# Mutating a nanobody against ribosomal silencing factor RsfS

The starting design is a nanobody that sets all three binding loops, CDR1 to CDR3, against ribosomal silencing factor RsfS from a Clostridiales bacterium. All structures and binding effects here are computed; none is measured.

Target sequence: MTTKQIAKTALNAVLDRKAADIALLRVTKLTTLADYYIICTGSSNTQLRAISDAVDEALSKKYGLEPKSVEGYRSASWILQDYGSVIVHIFKDDARQFYDLERLWADAQKLDVEAFLASTDAEEEDADA

Starting nanobody: QVQLQESGGGLEQAGDSLRLSCAASGLISIFSAMGWFRQAPGKEREFVAYILLLNGKTYYTNSVKGRFTISRDNAKNTVYLQMNSLKPEDTAVYYCARWPPGVLDFREEDADYWGQGTQVTVSS

Predicted complex (target, then binder):
């Protein structure tokens, strides 16, 4: 599977669980930590865990892919779910405002979620950097 | 597994400066926070400062504001505490701590890794 396929599958899972304020950032040129950040908000600790579980299940079923790590699952104010090239950040609103990841990566390419999901999985369509 | 090692403690006179270092070994997520607590003899450990590793956001307890500066060097996995205008009441063992992502209050019980401490003594 490609990095884009991982990101698409994770995005569909967060959408299916009704996550709010979904942001898709391409960070490849800004950091070596990942290629994509998916940032979203849940309304309760229970919804954050449900979103995390849905991402885990979707990637496990589709690609047999397990996260390299999951941090913050128990307290569920900010769950960081790391798949290497794709990192999923699931926040409660107060934690999202406090940590303010989007300001740090304000120079990142913010991708349109609908267009990204409709695009082909081939990395070459995105490779005109 | 993460290990934290403090260094730079010592004996100073009031008004002098001292810089503490906390080197982390092992994998520390850049999404973590790190910081310092201190414990004077016969007292409870108290919060001093934290820094968010990713964006450098800092917070200080009131008694050290304007005198202490926390900083980080992510390439070296090291956090620093620059202590200026030292006072005898700053005398304590200083402990480095790490908080995982998602912590908002930076309480002692929320930290998951601790250093062994470094002694700072300030004479008048």
């Amino acid at each position: 599977m490609t990095t884009k396929q991982i990101a698409k599958t994770a995005l569909n899972a967060v959408l299916d669980r009704k996550a709010a304020d979904i942001a898709l950032l391409r960070v490849t040129k800004l950091t070596t930590l990942a290629d994509y950040y998916i940032i979203c908000t849940g309304s309760s600790n229970t919804q954050l865990r449900a979103i995390s579980d849905a991402v885990d299940e979707a990637l496990s079923k589709k690609y047999g892919l397990e996260p390299k790590s999951v941090e913050g699952y128990r307290s569920a104010s900010w769950i960081l779910q790391d798949y290497g090239s794709v990192i999923v950040h699931i926040f409660k609103d107060d934690a999202r405002q406090f940590y303010d990841l989007e300001r740090l990566w304000a120079d990142a390419q913010k991708l349109d979620v609908e267009a990204f999901l409709a695009s082909t999985d081939a990395e070459e369509e995105d490779a005109d950097a | 597994q993460v290990q934290l090692q403090e260094s730079g403690g010592g004996l100073e006179q009031a008004g002098d400066s001292l810089r503490l270092s906390c080197a982390a070994s092992g994998l520390i997520s850049i999404f973590s926070a790190m910081g310092w607590f201190r414990q004077a003899p016969g007292k409870e450990r108290e919060f001093v400062a934290y820094i968010l590793l990713l964006n450098g956001k800092t917070y200080y307890t009131n008694s050290v504001k304007g005198r202490f500066t926390i900083s980080r060097d992510n390439a070296k996995n090291t956090v620093y505490l620059q202590m200026n205008s030292l006072k005898p009441e700053d005398t304590a063992v200083y402990y480095c701590a790490r908080w995982p992502p998602g912590v908002l209050d930076f309480r002692e019980e929320d930290a998951d890794y601790w250093g062994q401490g470094t002694q700072v003594t300030v004479s008048s």

Numbering is sequential along each chain. In CDR1, F31 rests against target W78, L80 and H89. In CDR2, L52 meets target Y99, and L54 meets target L104 and W105. In CDR3, R98 forms a salt bridge with target E71, while binder L104 and F106 cover target F98. Each round mutates the parent sequence, the best binder so far.

## Round 1: S29D and G102Q

Problem: What would you expect if S29D and G102Q were applied to the binder?

Solution: Expect much weaker predicted binding. In the parent, S29 in CDR1 grazes target E71 and L80, and G102 in CDR3 grazes target S77, W78 and Y99. The variant has no reliable modelled placement. Added charge or bulk may be responsible, but neither mutation is isolated.

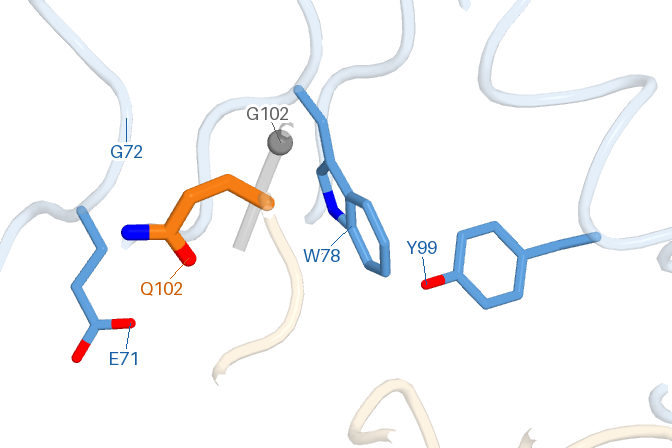
G102Q with target E71, G72, W78 and Y99, showing the old side chain in gray, the new in orange and target residues in blue. These views use one predicted model apiece and draw its polar contacts as dashes; the description keeps to bonds found in a majority of the models.

## Round 2: P100G

Problem: What's the binding outcome of P100G?

Solution: No meaningful shift is predicted, so the parent stays. Proline and glycine both merely brush target E71, suggesting that proline's rigidity matters little at this CDR3 position.

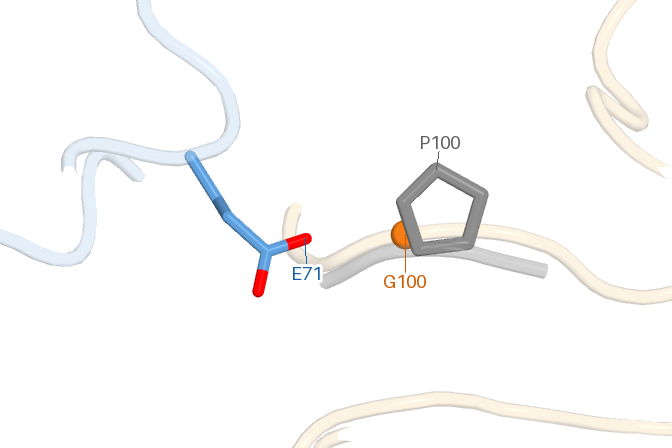
P100G beside target E71.

## Round 3: P100E

Problem: What does P100E do to affinity for the target?

Solution: It raises predicted affinity and joins the parent sequence. Where proline only brushes target E71, glutamate lies against target G72 and hydrogen-bonds to its backbone and to target S75. Binder G102 also gains a backbone hydrogen bond to target Y99. Since glycine changes little, the benefit probably comes from these new contacts rather than from removing proline.

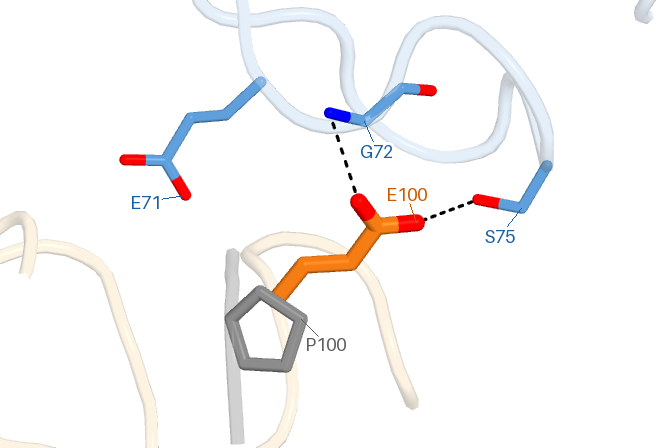
P100E with target E71, G72 and S75.

## Round 4: L52M and L104W

Problem: Is the variant with L52M and L104W a stronger or weaker binder than the parent sequence?

Solution: Far weaker, by prediction. In the parent, L52 contacts target F98 and Y99, and binder L104 fits against target D94, A95 and F98. The variant cannot be placed with confidence. Tryptophan may be too large, though methionine could also contribute.

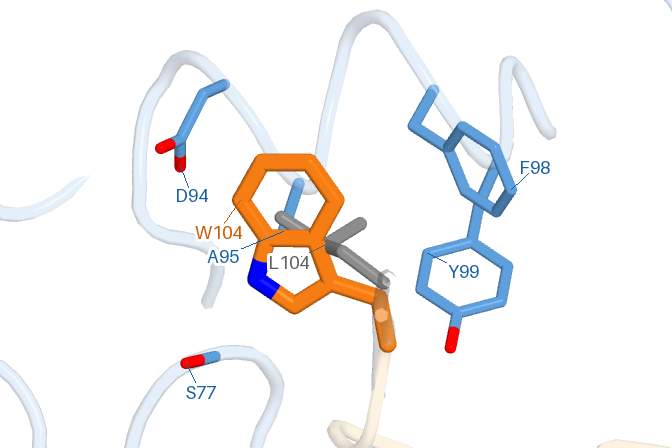
Binder L104W with target S77, D94, A95, F98 and Y99.

## Round 5: F31L

Problem: What would you expect from F31L?

Solution: Expect a large drop in computed binding. F31 nestles against target W78, L80 and H89, whereas leucine yields no dependable arrangement. Both are hydrophobic, so this patch probably needs the broad, flat aromatic ring.

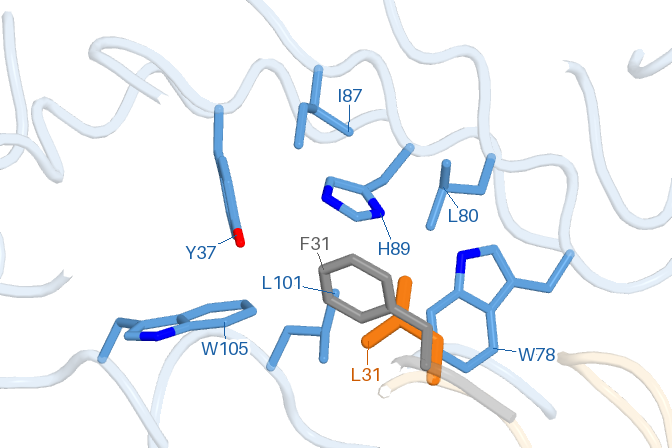
F31L amid target residues including Y37, W78, L80 and H89.

## Round 6: N55Y and F106I

Problem: What's the binding outcome of N55Y with F106I?

Solution: A large predicted reduction. In the parent, N55 in CDR2 skims target Y99, and F106 leans on target F98. How the variant sits is uncertain. Losing aromatic packing or crowding CDR2 could each explain the drop.

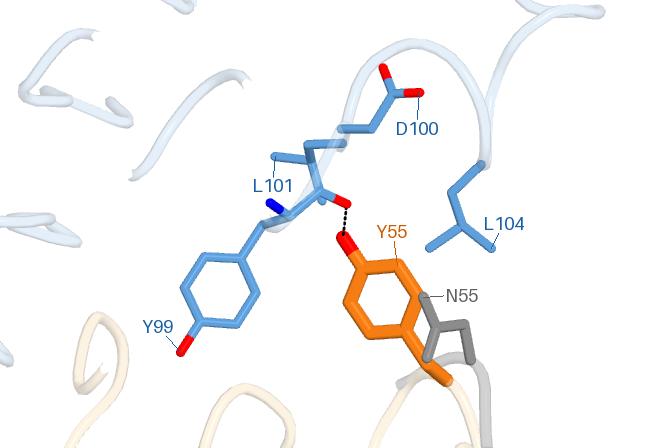
N55Y with target Y99, D100, L101 and L104.

## Round 7: R98Y

Problem: What does R98Y do to affinity?

Solution: It sharply reduces predicted affinity. Arginine's salt bridge to target E71 disappears, and tyrosine finds no lasting contact. Binder E100 now lies near target E71, suggesting repulsion between the acids. Binder P101 gains contact with target L80, but binder G102 loses its backbone hydrogen bonds to target S77 and Y99, and binder L104 leaves target D94.

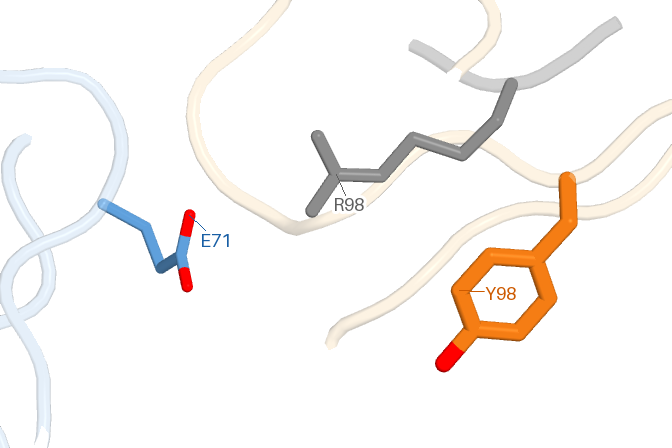
R98Y beside target E71.

## Round 8: S32H and L54I

Problem: Is the variant with S32H and L54I stronger or weaker than the parent sequence?

Solution: Stronger, as modelled, and both mutations carry forward. In CDR1, serine hardly reaches target E71, while the longer histidine hydrogen-bonds to it. In CDR2, isoleucine keeps leucine's contact with target L104 and adds target L101. Binder R98 loses its salt bridge to target E71, for which histidine may compensate. Neither mutation can be credited alone.

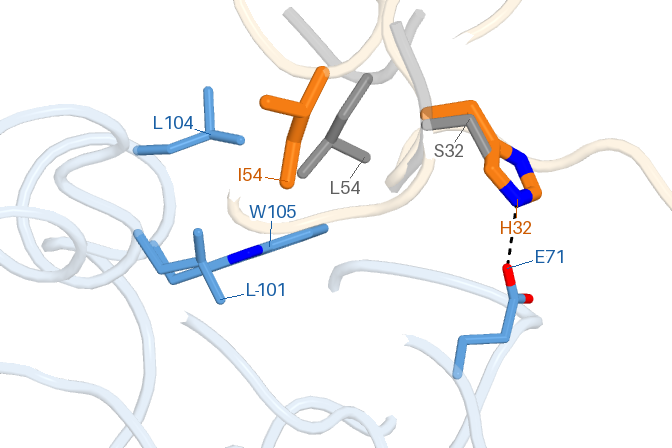
L54I and S32H with target E71, L101, L104 and W105.

## Round 9: P101L

Problem: What would you expect if P101L were applied to the binder?

Solution: Expect stronger predicted binding; the mutation is kept. Leucine retains proline's contacts with target E71 and W78 and extends to L80, plausibly covering the hydrophobic patch more fully. Binder E100 trades its hydrogen bond to target G72 for a salt bridge with target R74. The gain comes despite binder I54 parting from target L101 and binder G102 losing its bond to target Y99.

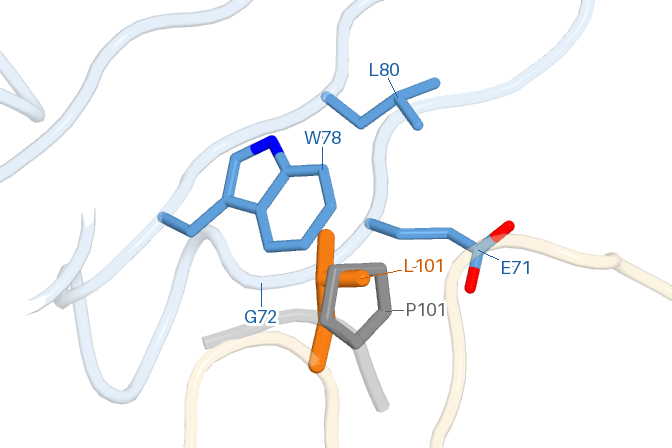
P101L with target E71, G72, W78 and L80.

## Round 10: G102S

Problem: What's the binding outcome of G102S?

Solution: A steep predicted reduction. Glycine's backbone hydrogen-bonds to target S77, while the serine variant has no trustworthy placement. Together with the earlier pair containing G102Q, this suggests that the position lacks room for a side chain or needs glycine's backbone freedom.

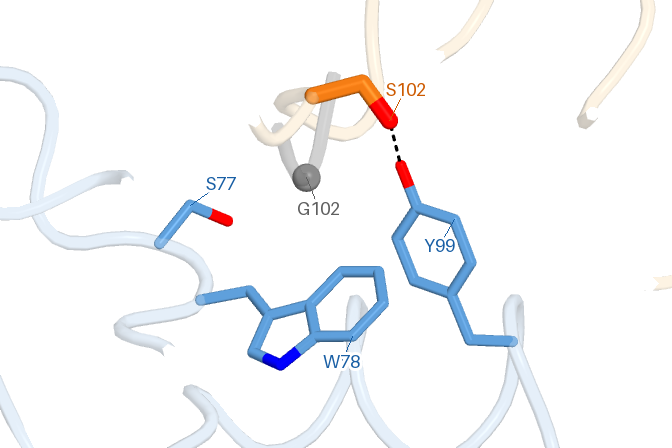
G102S with target S77, W78 and Y99.

## Round 11: K57N

Problem: What does K57N do to affinity for the target?

Solution: It leaves predicted affinity about the same, and the parent stands. Lysine lightly touches target F98, and asparagine just as lightly touches target R103, so this CDR2 position seems peripheral.

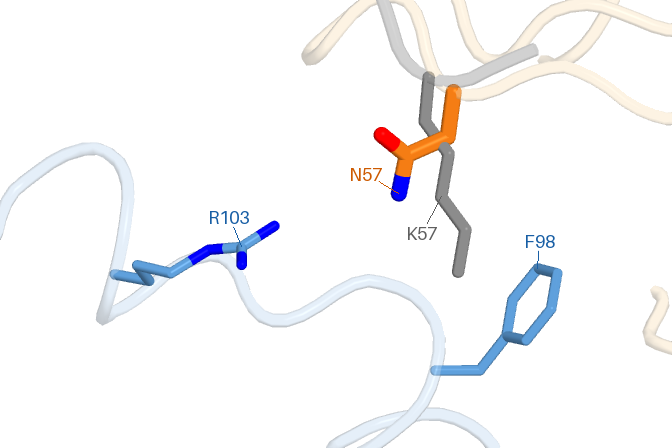
K57N with target F98 and R103.

## Round 12: V103T

Problem: Is the V103T variant stronger or weaker than the parent sequence?

Solution: Neither; it is predicted to be about on par and is not kept. Both residues hydrogen-bond to target Y99 through their backbone, which probably explains the tolerance. Binder I54 loses contact with target W105, and binder E100 its salt bridge to target R74, at no evident cost.

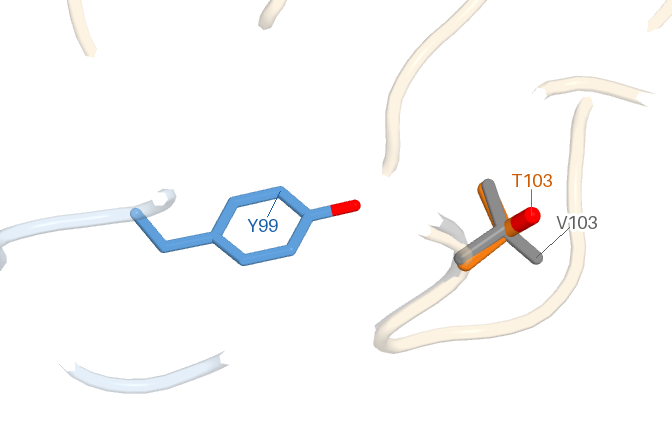
V103T beside target Y99.

## Round 13: I54F

Problem: What would you expect from I54F?

Solution: Expect roughly unchanged computed binding, so isoleucine stays. It contacts target L104 and W105, while phenylalanine contacts target Y99, L101 and L104. The salt bridge from binder E100 to target R74 is lost. This hydrophobic surface appears to accept several shapes.

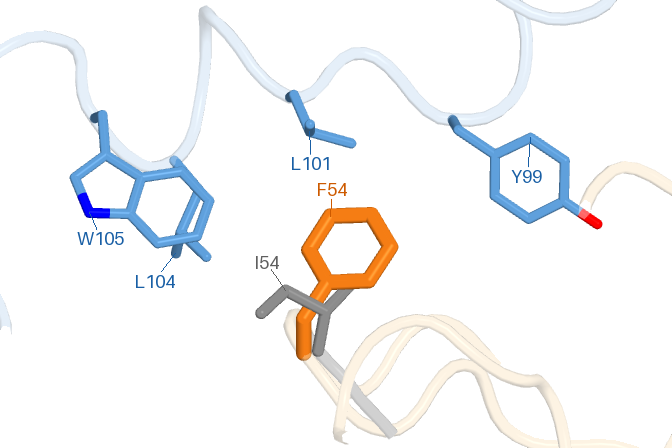
I54F with target Y99, L101, L104 and W105.

## Round 14: L52Y

Problem: What's the binding outcome of L52Y?

Solution: A large reduction is predicted. Leucine spans target F98 and Y99, but tyrosine keeps only Y99. Binder N55 gains contact with target L104, and binder E100 loses its bridge to target R74. That loss is tolerated in other rounds, so a poor fit of the larger ring is the likelier cause.

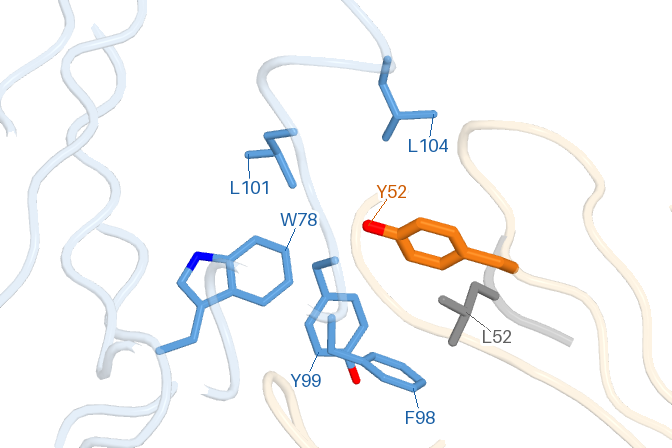
L52Y with target W78, F98, Y99, L101 and L104.

## Round 15: V103T and L104I

Problem: What do V103T and L104I together do to affinity?

Solution: They leave predicted affinity essentially alone and are not adopted. Threonine preserves the backbone bond to target Y99, and isoleucine, like leucine, sits against target D94, A95 and F98. Similar size apparently suffices.

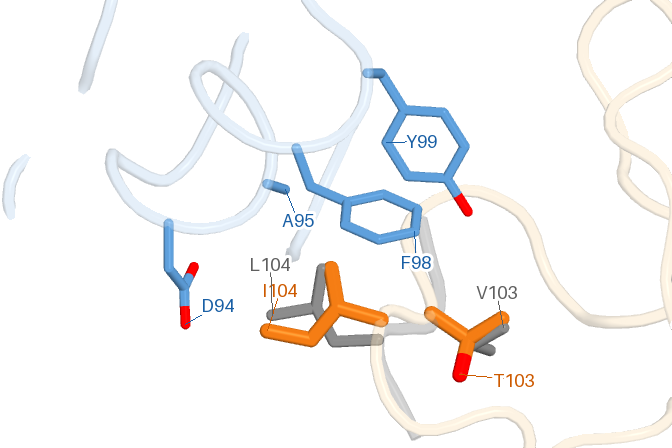
Binder L104I and V103T with target D94, A95, F98 and Y99.

## Round 16: Y50W

Problem: Is the Y50W variant stronger or weaker than the parent sequence?

Solution: About on par in the prediction, so tyrosine stays. Either ring at this CDR2 position rests on target F98, and the larger one finds no new partner.

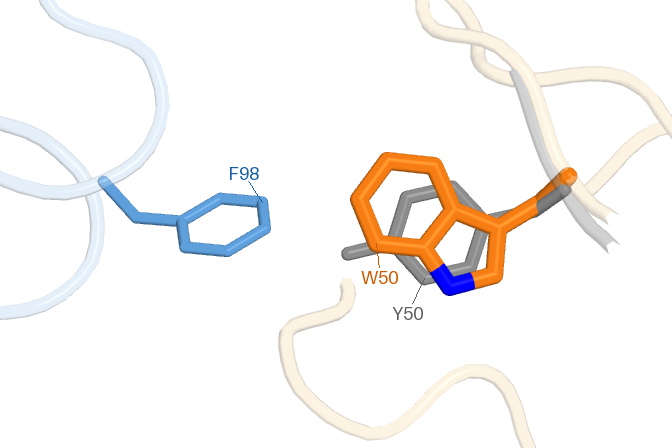
Y50W beside target F98.

## The resulting design

The best design carries S32H, L54I, P100E and P101L. It is predicted to bind far better than the start, with a confidently modelled interface.

Final sequence: QVQLQESGGGLEQAGDSLRLSCAASGLISIFHAMGWFRQAPGKEREFVAYILLINGKTYYTNSVKGRFTISRDNAKNTVYLQMNSLKPEDTAVYYCARWELGVLDFREEDADYWGQGTQVTVSS

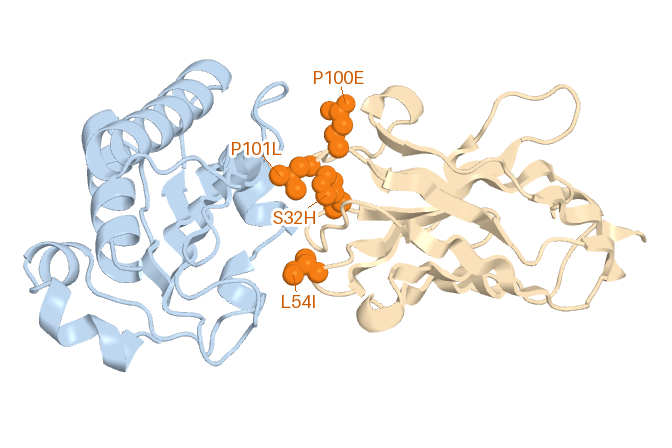
The whole final complex, with the target pale blue, the binder pale orange and side chains that differ from the start as orange spheres.

## What this target wants from a binder

The predictions favor close hydrophobic packing. Target W78 and L80 suit an aromatic F31 and a leucine at binder position 101, while binder I30 covers target L33. Target F98 is surrounded by the binder's aromatic Y50 and F106 and aliphatic L52 and L104. Binder position 54 accepts isoleucine or phenylalanine against target L104.

Among polar contacts, they favor glutamate at binder position 100 near target R74, and backbone hydrogen bonds from binder G102 and V103 to target S77 and Y99. Target E71 appears to want a polar partner, here binder H32, although that mutation is only tested alongside L54I.

The predictions argue against leucine at binder position 31, tyrosine at 52 or 98, and even a small side chain at 102. The pairs S29D with G102Q, L52M with L104W, and N55Y with F106I are also best avoided.